The target is a STAS domain-containing protein from Micromonosporaceae. Its binding site spans a helix, the neighbouring strands and nearby loops.

Target sequence: MTYVINTHQLPEPTMAIAIEPQGEIRSDEAADLLRGRFTMVLAATEPQRIVVDLTAVPAISDAGMNALRLGYDEAATHHADVEIVHAAPRVHQQLSRSGLGPLLN

The starting design is a 71-residue minibinder: SEEERRKFADAILKFMNALDEAEQRGASEEELRELAEEFRRYARKNFNPPAARRGARIARFFLEFALRRRR

Backbone model:
């Protein structure tokens, strides 16, 4: 079936949106969906903050990490901060090595 | 108002999630278009005209994005 990305508003004083992929991000299709979700959220909610919640993501491919980088770049053009939370130890290490360390919580 | 902005965002995100759920169960292009139309009607009924028009533009954007993935 289609890869699912849970997307919801956070209970914060400012407009903050959580993007929560459901399952490992291995395929190019999953990475493309994740990349596109940034565009959709930015257009629809004009958030001040995007939180990428990796609780349900046990593994991530190079394509998935590139989708996060591109999503961050797009968010920056809309003046939205991006933070990555709840990355599993292996995923956290991968993200750090790939240059996404500044986004990690 | 901030309350109105949050209510609008909540509605849009619920529509986005409804599109995802429909795609997961294999909904046709026509069913996705019907969901977008239903949201446009909901927005017109529940928000002022400027907000409803913005909602319609966003709904079209979401639909076009979803349909591109089918190519």
């Amino acid at each position: 079936m289609t890869y699912v990305i849970n997307t919801h508003q956070l209970p914060e004083p400012t407009m903050a949106i959580a993007i929560e992929p459901q399952g490992e991000i291995r395929s190019d299709e999953a990475a493309d969906l994740l990349r596109g979700r940034f565009t959709m959220v930015l257009a629809a909610t004009e958030p001040q903050r995007i939180v990428v919640d990796l609780t349900a993501v046990p593994a991530i491919s190079d394509a998935g990490m590139n989708a996060l980088r591109l999503g961050y770049d797009e968010a920056a053009t809309h003046h939205a901060d991006v933070e990555i939370v709840h990355a599993a130890p292996r995923v956290h290490q991968q993200l750090s090595r790939s240059g996404l360390g500044p986004l990690l919580n | 108002s901030e309350e109105e902005r949050r209510k609008f965002a909540d509605a849009i995100l619920k529509f986005m999630n409804a599109l995802d759920e429909a795609e997961q169960r294999g909904a046709s292009e026509e069913e996705l278009r019907e969901l977008a139309e239903e949201f446009r009607r909901y927005a017109r009924k529940n928000f002022n005209p400027p907000a409803a028009r913005r909602g319609a533009r966003i709904a079209r954007f979401f639909l076009e994005f979803a349909l591109r993935r089918r190519r």

The binder's first helix lies along the target strand around Thr7 and Gln9, while its third helix meets the target helix bearing Met40 and Ala44. All structures here are computed, and so is every judgement of whether an edit helps, harms or preserves binding; nothing is measured.

## Trial 1: position 13

What does L13F do to the first helix's hold on the target? Predicted binding is weaker, and the starting design remains the running best. Binder Leu13 nestles among target His8, Gln9, Ile17 and Thr45. Phenylalanine keeps these neighbours and adds Thr7, but binder Asn17 loses its hydrogen bond to the Thr7 backbone. The larger ring may disturb how helix meets strand.

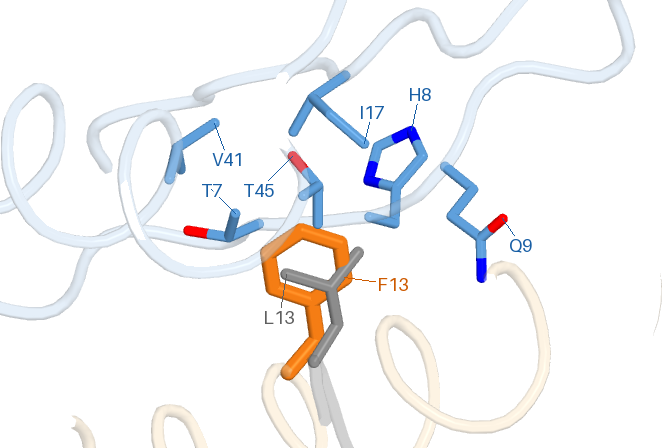
L13F beside target Thr7, His8, Gln9 and Ile17, with the old side chain gray, the new one orange and target residues blue. Each close-up shows one of several predicted models, with close polar atoms joined by dashes; the text goes by what most predictions agree on, which may be fewer bonds.

## Trial 2: position 25

Does removing a positive charge with R25N matter? The edit is predicted to be neutral and is not kept. Neither side chain makes lasting contact with the target, which probably explains the indifference.

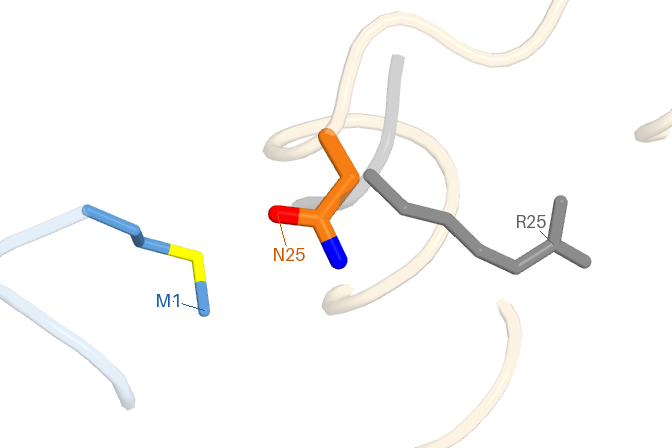
R25N, shown with target Met1.

## Trial 3: positions 13 and 65

How does L13Q+F65S fare? It ranks far lower and is discarded. Binder Leu13 and Phe65 supply nonpolar surface, the latter against target Gly36 and Met40. The variant cannot be placed reliably on the target, so its contacts are unknown, but polar replacements plausibly cover these patches poorly.

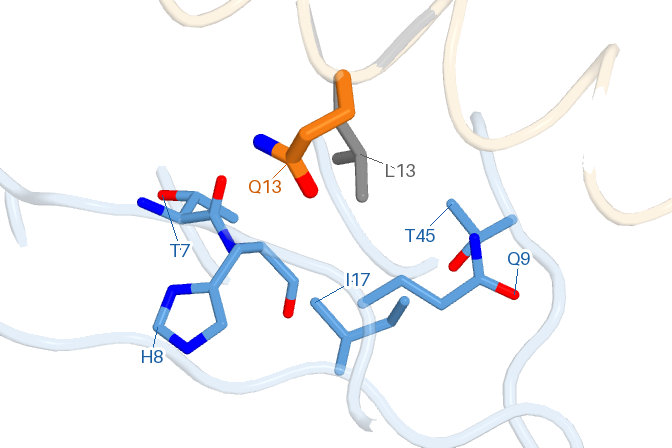
L13Q near target His8, Gln9 and Ile17, with the variant laid onto the earlier design's pose.

## Trial 4: positions 9 and 17

What follows from A9Y+N17D? Computed binding goes up sharply, making this the running best. Binder Tyr9 lays a larger surface than alanine against target Met15 and Thr45. Binder Asp17 retains the hydrogen bond to the target's Thr7 backbone, adds one to its side chain, touches Asn6 and forms a salt bridge with Arg37. Other contacts shift too, with binder Arg5 letting go of the target. Either edit, or both, could account for the gain.

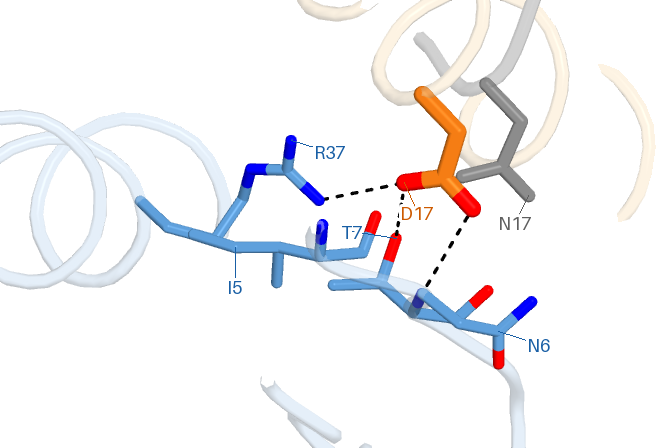
N17D among target Ile5, Asn6, Thr7 and Arg37.

## Trial 5: positions 6 and 58

Where does R6N+I58W rank? It ranks lower than the running best and is dropped. Binder Asn6 keeps a backbone hydrogen bond to target Gln9 but lacks arginine's packing there and its bond to Leu10. Binder Trp58 reaches target Ala43 as well as Ala44, while its neighbours Arg54 and Phe61 lose contacts. The bulky ring may crowd them, though the two edits cannot be separated.

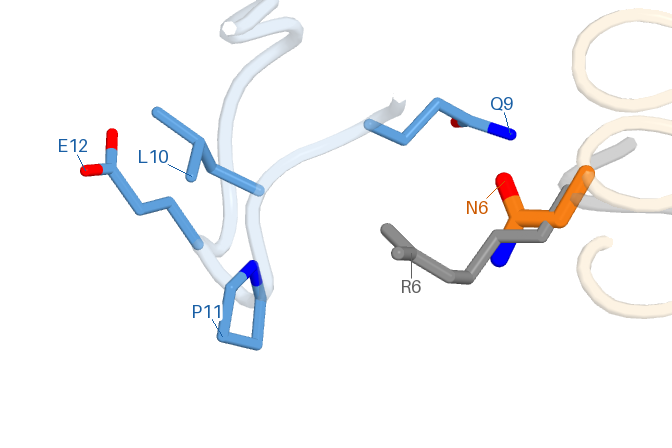
R6N beside target Gln9, Leu10, Pro11 and Glu12.

## Trial 6: positions 6 and 24

What happens with R6G+Q24W? Predicted binding is about the same, so neither edit is kept. Binder Gly6 retains only the backbone hydrogen bond to target Gln9. Binder Trp24 trades glutamine's hydrogen bond to target Tyr3 for one to Met1 and spreads over Tyr3, Glu29, Ala30 and Leu33. A gain may offset a loss, or both may matter little.

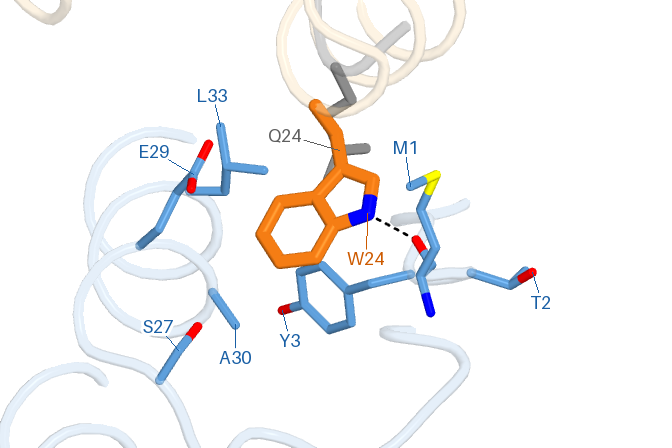
Q24W with target Met1, Tyr3, Glu29, Ala30 and Leu33.

## Trial 7: position 17

What does the charge reversal D17R do? Computed binding goes down steeply, and aspartate stays. Binder Arg17 finds no stable partner, giving up the bonds to target Thr7 and Arg37. Placing a long, positive side chain near Arg37 probably adds repulsion.

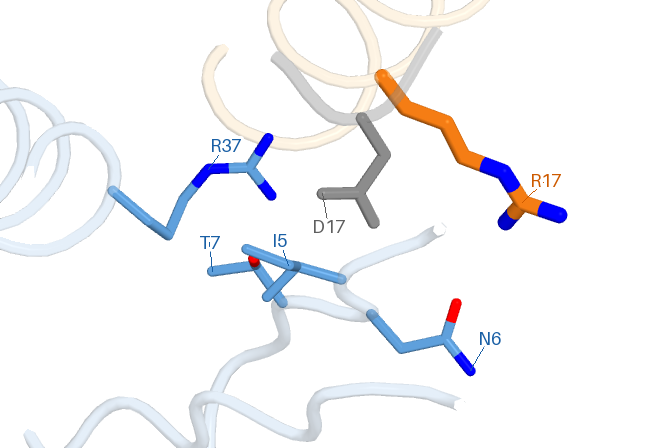
D17R near target Asn6, Thr7 and Arg37.

## Trial 8: positions 13 and 24

How does the design respond to L13Y+Q24A? It is expected to be a much weaker binder and is set aside. In the running best, Leu13 touches target Thr7, His8 and Ile17, and Gln24 meets target Tyr3 and Leu33. No dependable pose emerges for the variant. Tyrosine may be too bulky, as phenylalanine seems to be, but shortening Gln24 could also contribute.

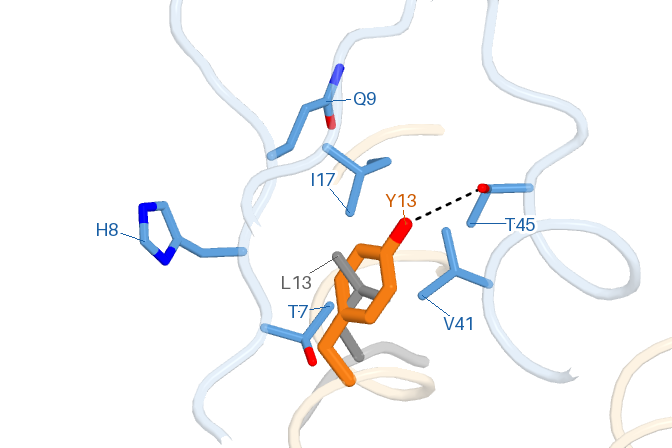
L13Y with target Thr7, His8, Gln9 and Ile17.

## Trial 9: position 21

Does trading an acid for an amide, E21Q, change anything? Computed binding holds roughly level, and glutamate stays. Both side chains rest against target Val4, a contact that seems to need no charge.

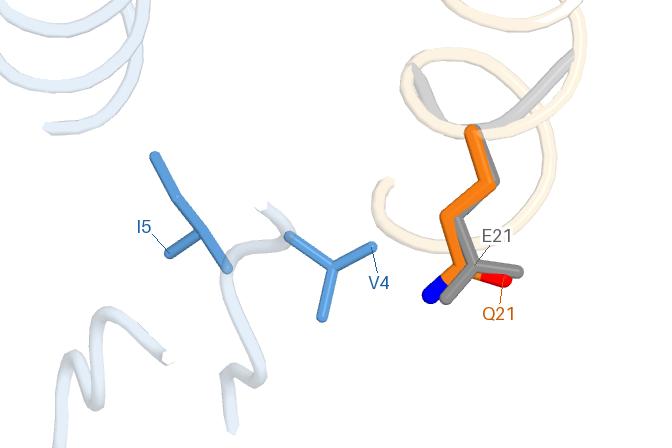
E21Q beside target Val4 and Ile5.

## Trial 10: positions 10 and 21

What about D10S+E21M? The pair is predicted to be strongly deleterious and is rejected. Binder Asp10 hydrogen-bonds to target Gln9, which the shorter serine only grazes, and binder Arg6 stops packing there too. Binder Met21 hardly reaches target Val4. A looser hold around Gln9 is a possible cause, though this trial isolates neither edit.

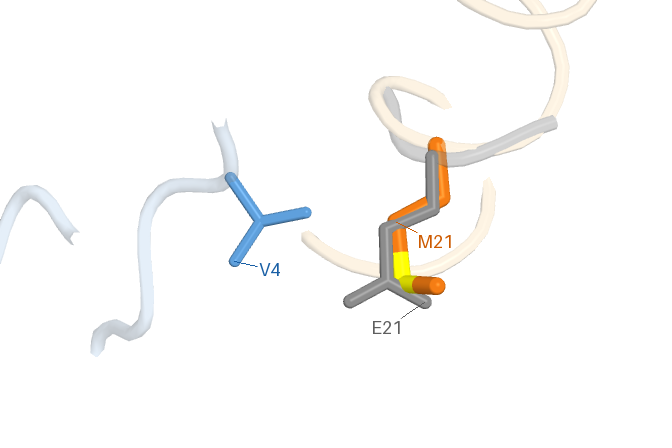
E21M beside target Val4.

## Trial 11: position 62

What comes of F62L, in the third helix? Predicted binding is much stronger, and the edit joins the running best. Leucine touches the same target residues as phenylalanine, Met40 and Ala44, and some contacts elsewhere disappear, so the contacts do not explain the gain. Perhaps the smaller nonpolar side chain lets the helices settle together more comfortably.

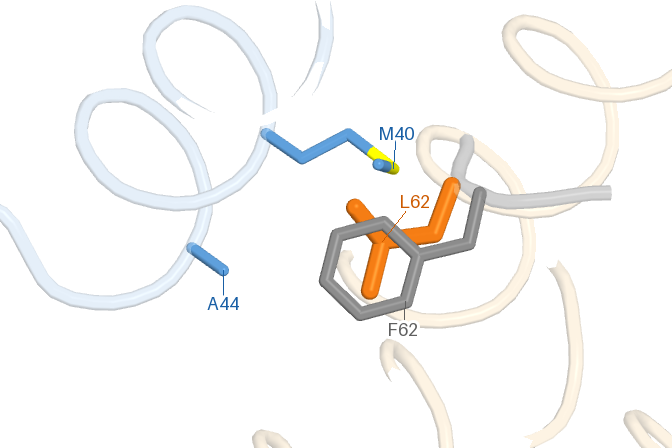
F62L against target Met40 and Ala44.

## Trial 12: positions 12 and 17

How does I12V+D17M compare? It ranks higher and becomes the running best. Binder residue 12 only brushes target Ala44 before and after. Binder Met17 gives up aspartate's hydrogen bonds and salt bridge, lying instead against target Asn6 and Thr7. Those polar bonds thus appear dispensable. Methionine may avoid the cost of stripping water from a charge, though valine's share is unknown.

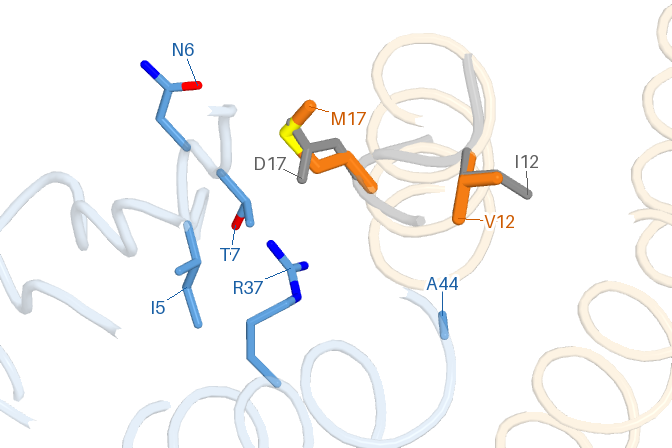
I12V+D17M with target Asn6, Thr7, Arg37 and Ala44.

## Trial 13: position 6

What does the aromatic edit R6Y bring? It is predicted to be neutral and is not adopted. Tyrosine preserves the packing and backbone hydrogen bond with target Gln9. Arginine's bond to target Leu10 goes, as does binder Asp10's to Gln9, so neither seems essential here.

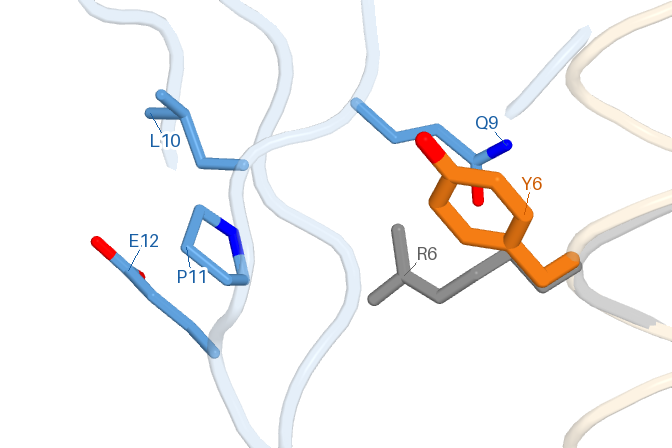
R6Y beside target Gln9, Leu10, Pro11 and Glu12.

## Trial 14: position 21

What does E21M do alone? Predicted binding is essentially unchanged, and the running best stands. Binder Glu21 now only skims target Thr2, and methionine skims Thr2 and Val4. This points toward D10S as the costly edit in trial 10, although the surrounding design has since changed.

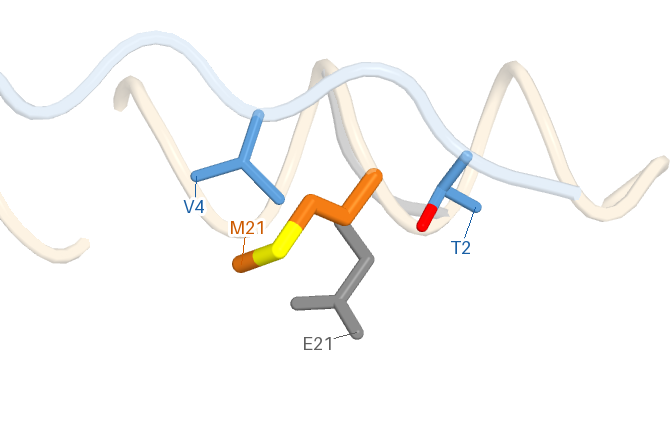
E21M near target Thr2 and Val4.

## Trial 15: positions 6 and 13

How do the smaller side chains of R6S+L13T perform? Computed binding goes far down, and neither is kept. Binder Ser6 hydrogen-bonds to target Gln9 without packing against it. Binder Thr13 still touches target Thr7 and His8, while binder Asp10, Met16 and Gln24 lose contacts. Since position 6 tolerates some other replacements, the smaller, more polar threonine is the likelier cause.

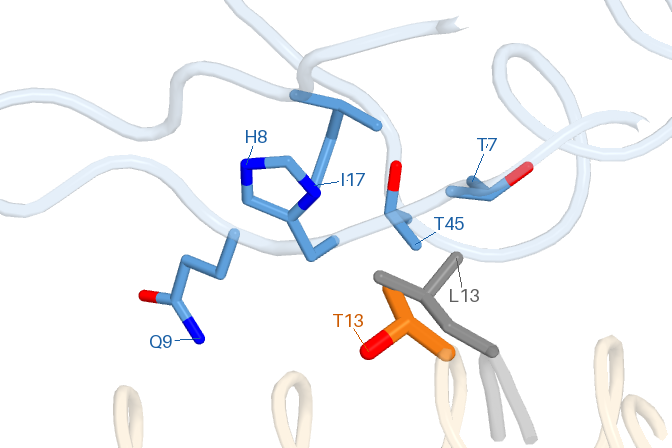
L13T among target Thr7, His8, Gln9 and Ile17.

## Trial 16: positions 24 and 65

What is the effect of Q24I+F65N? Predicted binding is far weaker, so both edits are dropped. Binder Ile24 keeps target Thr2 but loses Tyr3 and Leu33. Binder Asn65 touches only target Met40, where phenylalanine also covers Gly36 and Thr39. Glycine leaves room on a helix for a broad ring, which asparagine probably cannot fill, though either edit could be responsible.

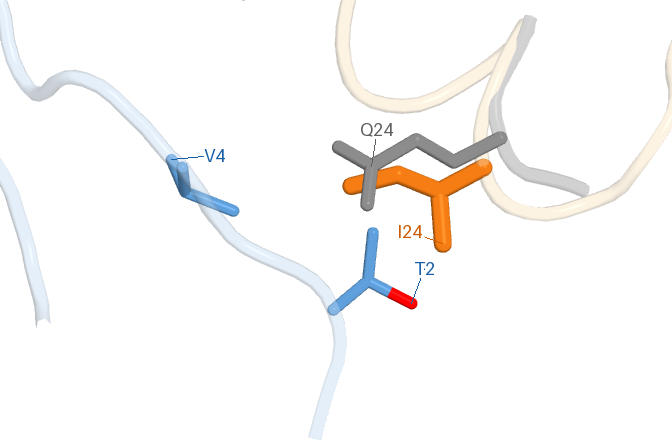
Q24I near target Thr2 and Val4, with the old binder laid onto the new pose.

## Trial 17: positions 9 and 17

Where does Y9F+M17V land? It ranks about level with the running best and is not carried forward. Binder Phe9 keeps tyrosine's contacts with target Met15 and Thr45, suggesting that the hydroxyl adds little. Binder Val17 makes only glancing contact with target Ile5, Thr7 and Arg37, so methionine's closer packing may be optional.

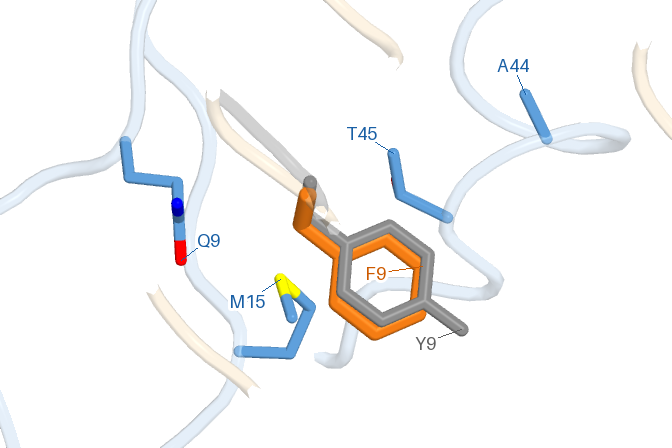
Y9F with target Gln9, Met15, Ala44 and Thr45.

## What the predictions favor

The best design overall comes from trial 12. It carries A9Y+I12V+N17M+F62L relative to the start, has a confidently modelled interface and is expected to be a much stronger binder.

Its sequence: SEEERRKFYDAVLKFMMALDEAEQRGASEEELRELAEEFRRYARKNFNPPAARRGARIARFLLEFALRRRR

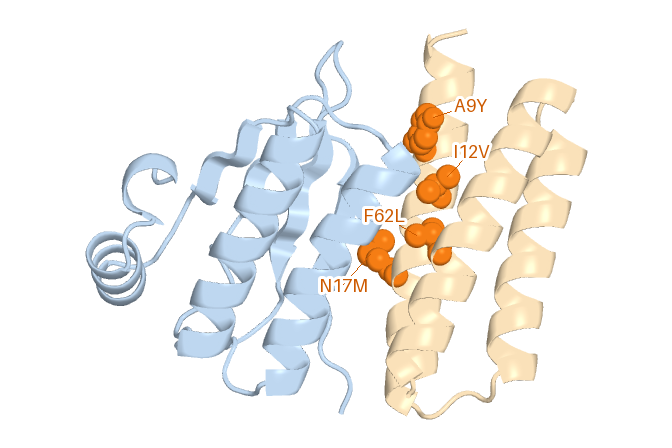
The whole final complex, with the target pale blue, the binder pale orange and side chains that differ from the start as orange spheres.

On the binder's first helix, the predictions favor leucine at 13 against target Thr7 and His8, since every variant with an aromatic or polar residue there ranks lower. They also support an aromatic ring at 9 over target Met15 and Thr45, and aspartate at 10 beside Gln9, though both inferences rest on paired edits. Position 17 accepts methionine, aspartate or valine, while arginine near target Arg37 is strongly disfavored. Binder Met16 packs against the target helix and Asp20 pairs with target Arg37, but neither is tested. Positions 21 and 25 appear permissive, and position 6 partly so.

On the third helix, the predictions favor nonpolar cover for the target from Gly36 to Ala44. Leucine at 62 in place of phenylalanine is the clearest single gain. Paired edits suggest keeping phenylalanine at 65 and isoleucine at 58, avoiding small polar residues at the former and extra bulk at the latter.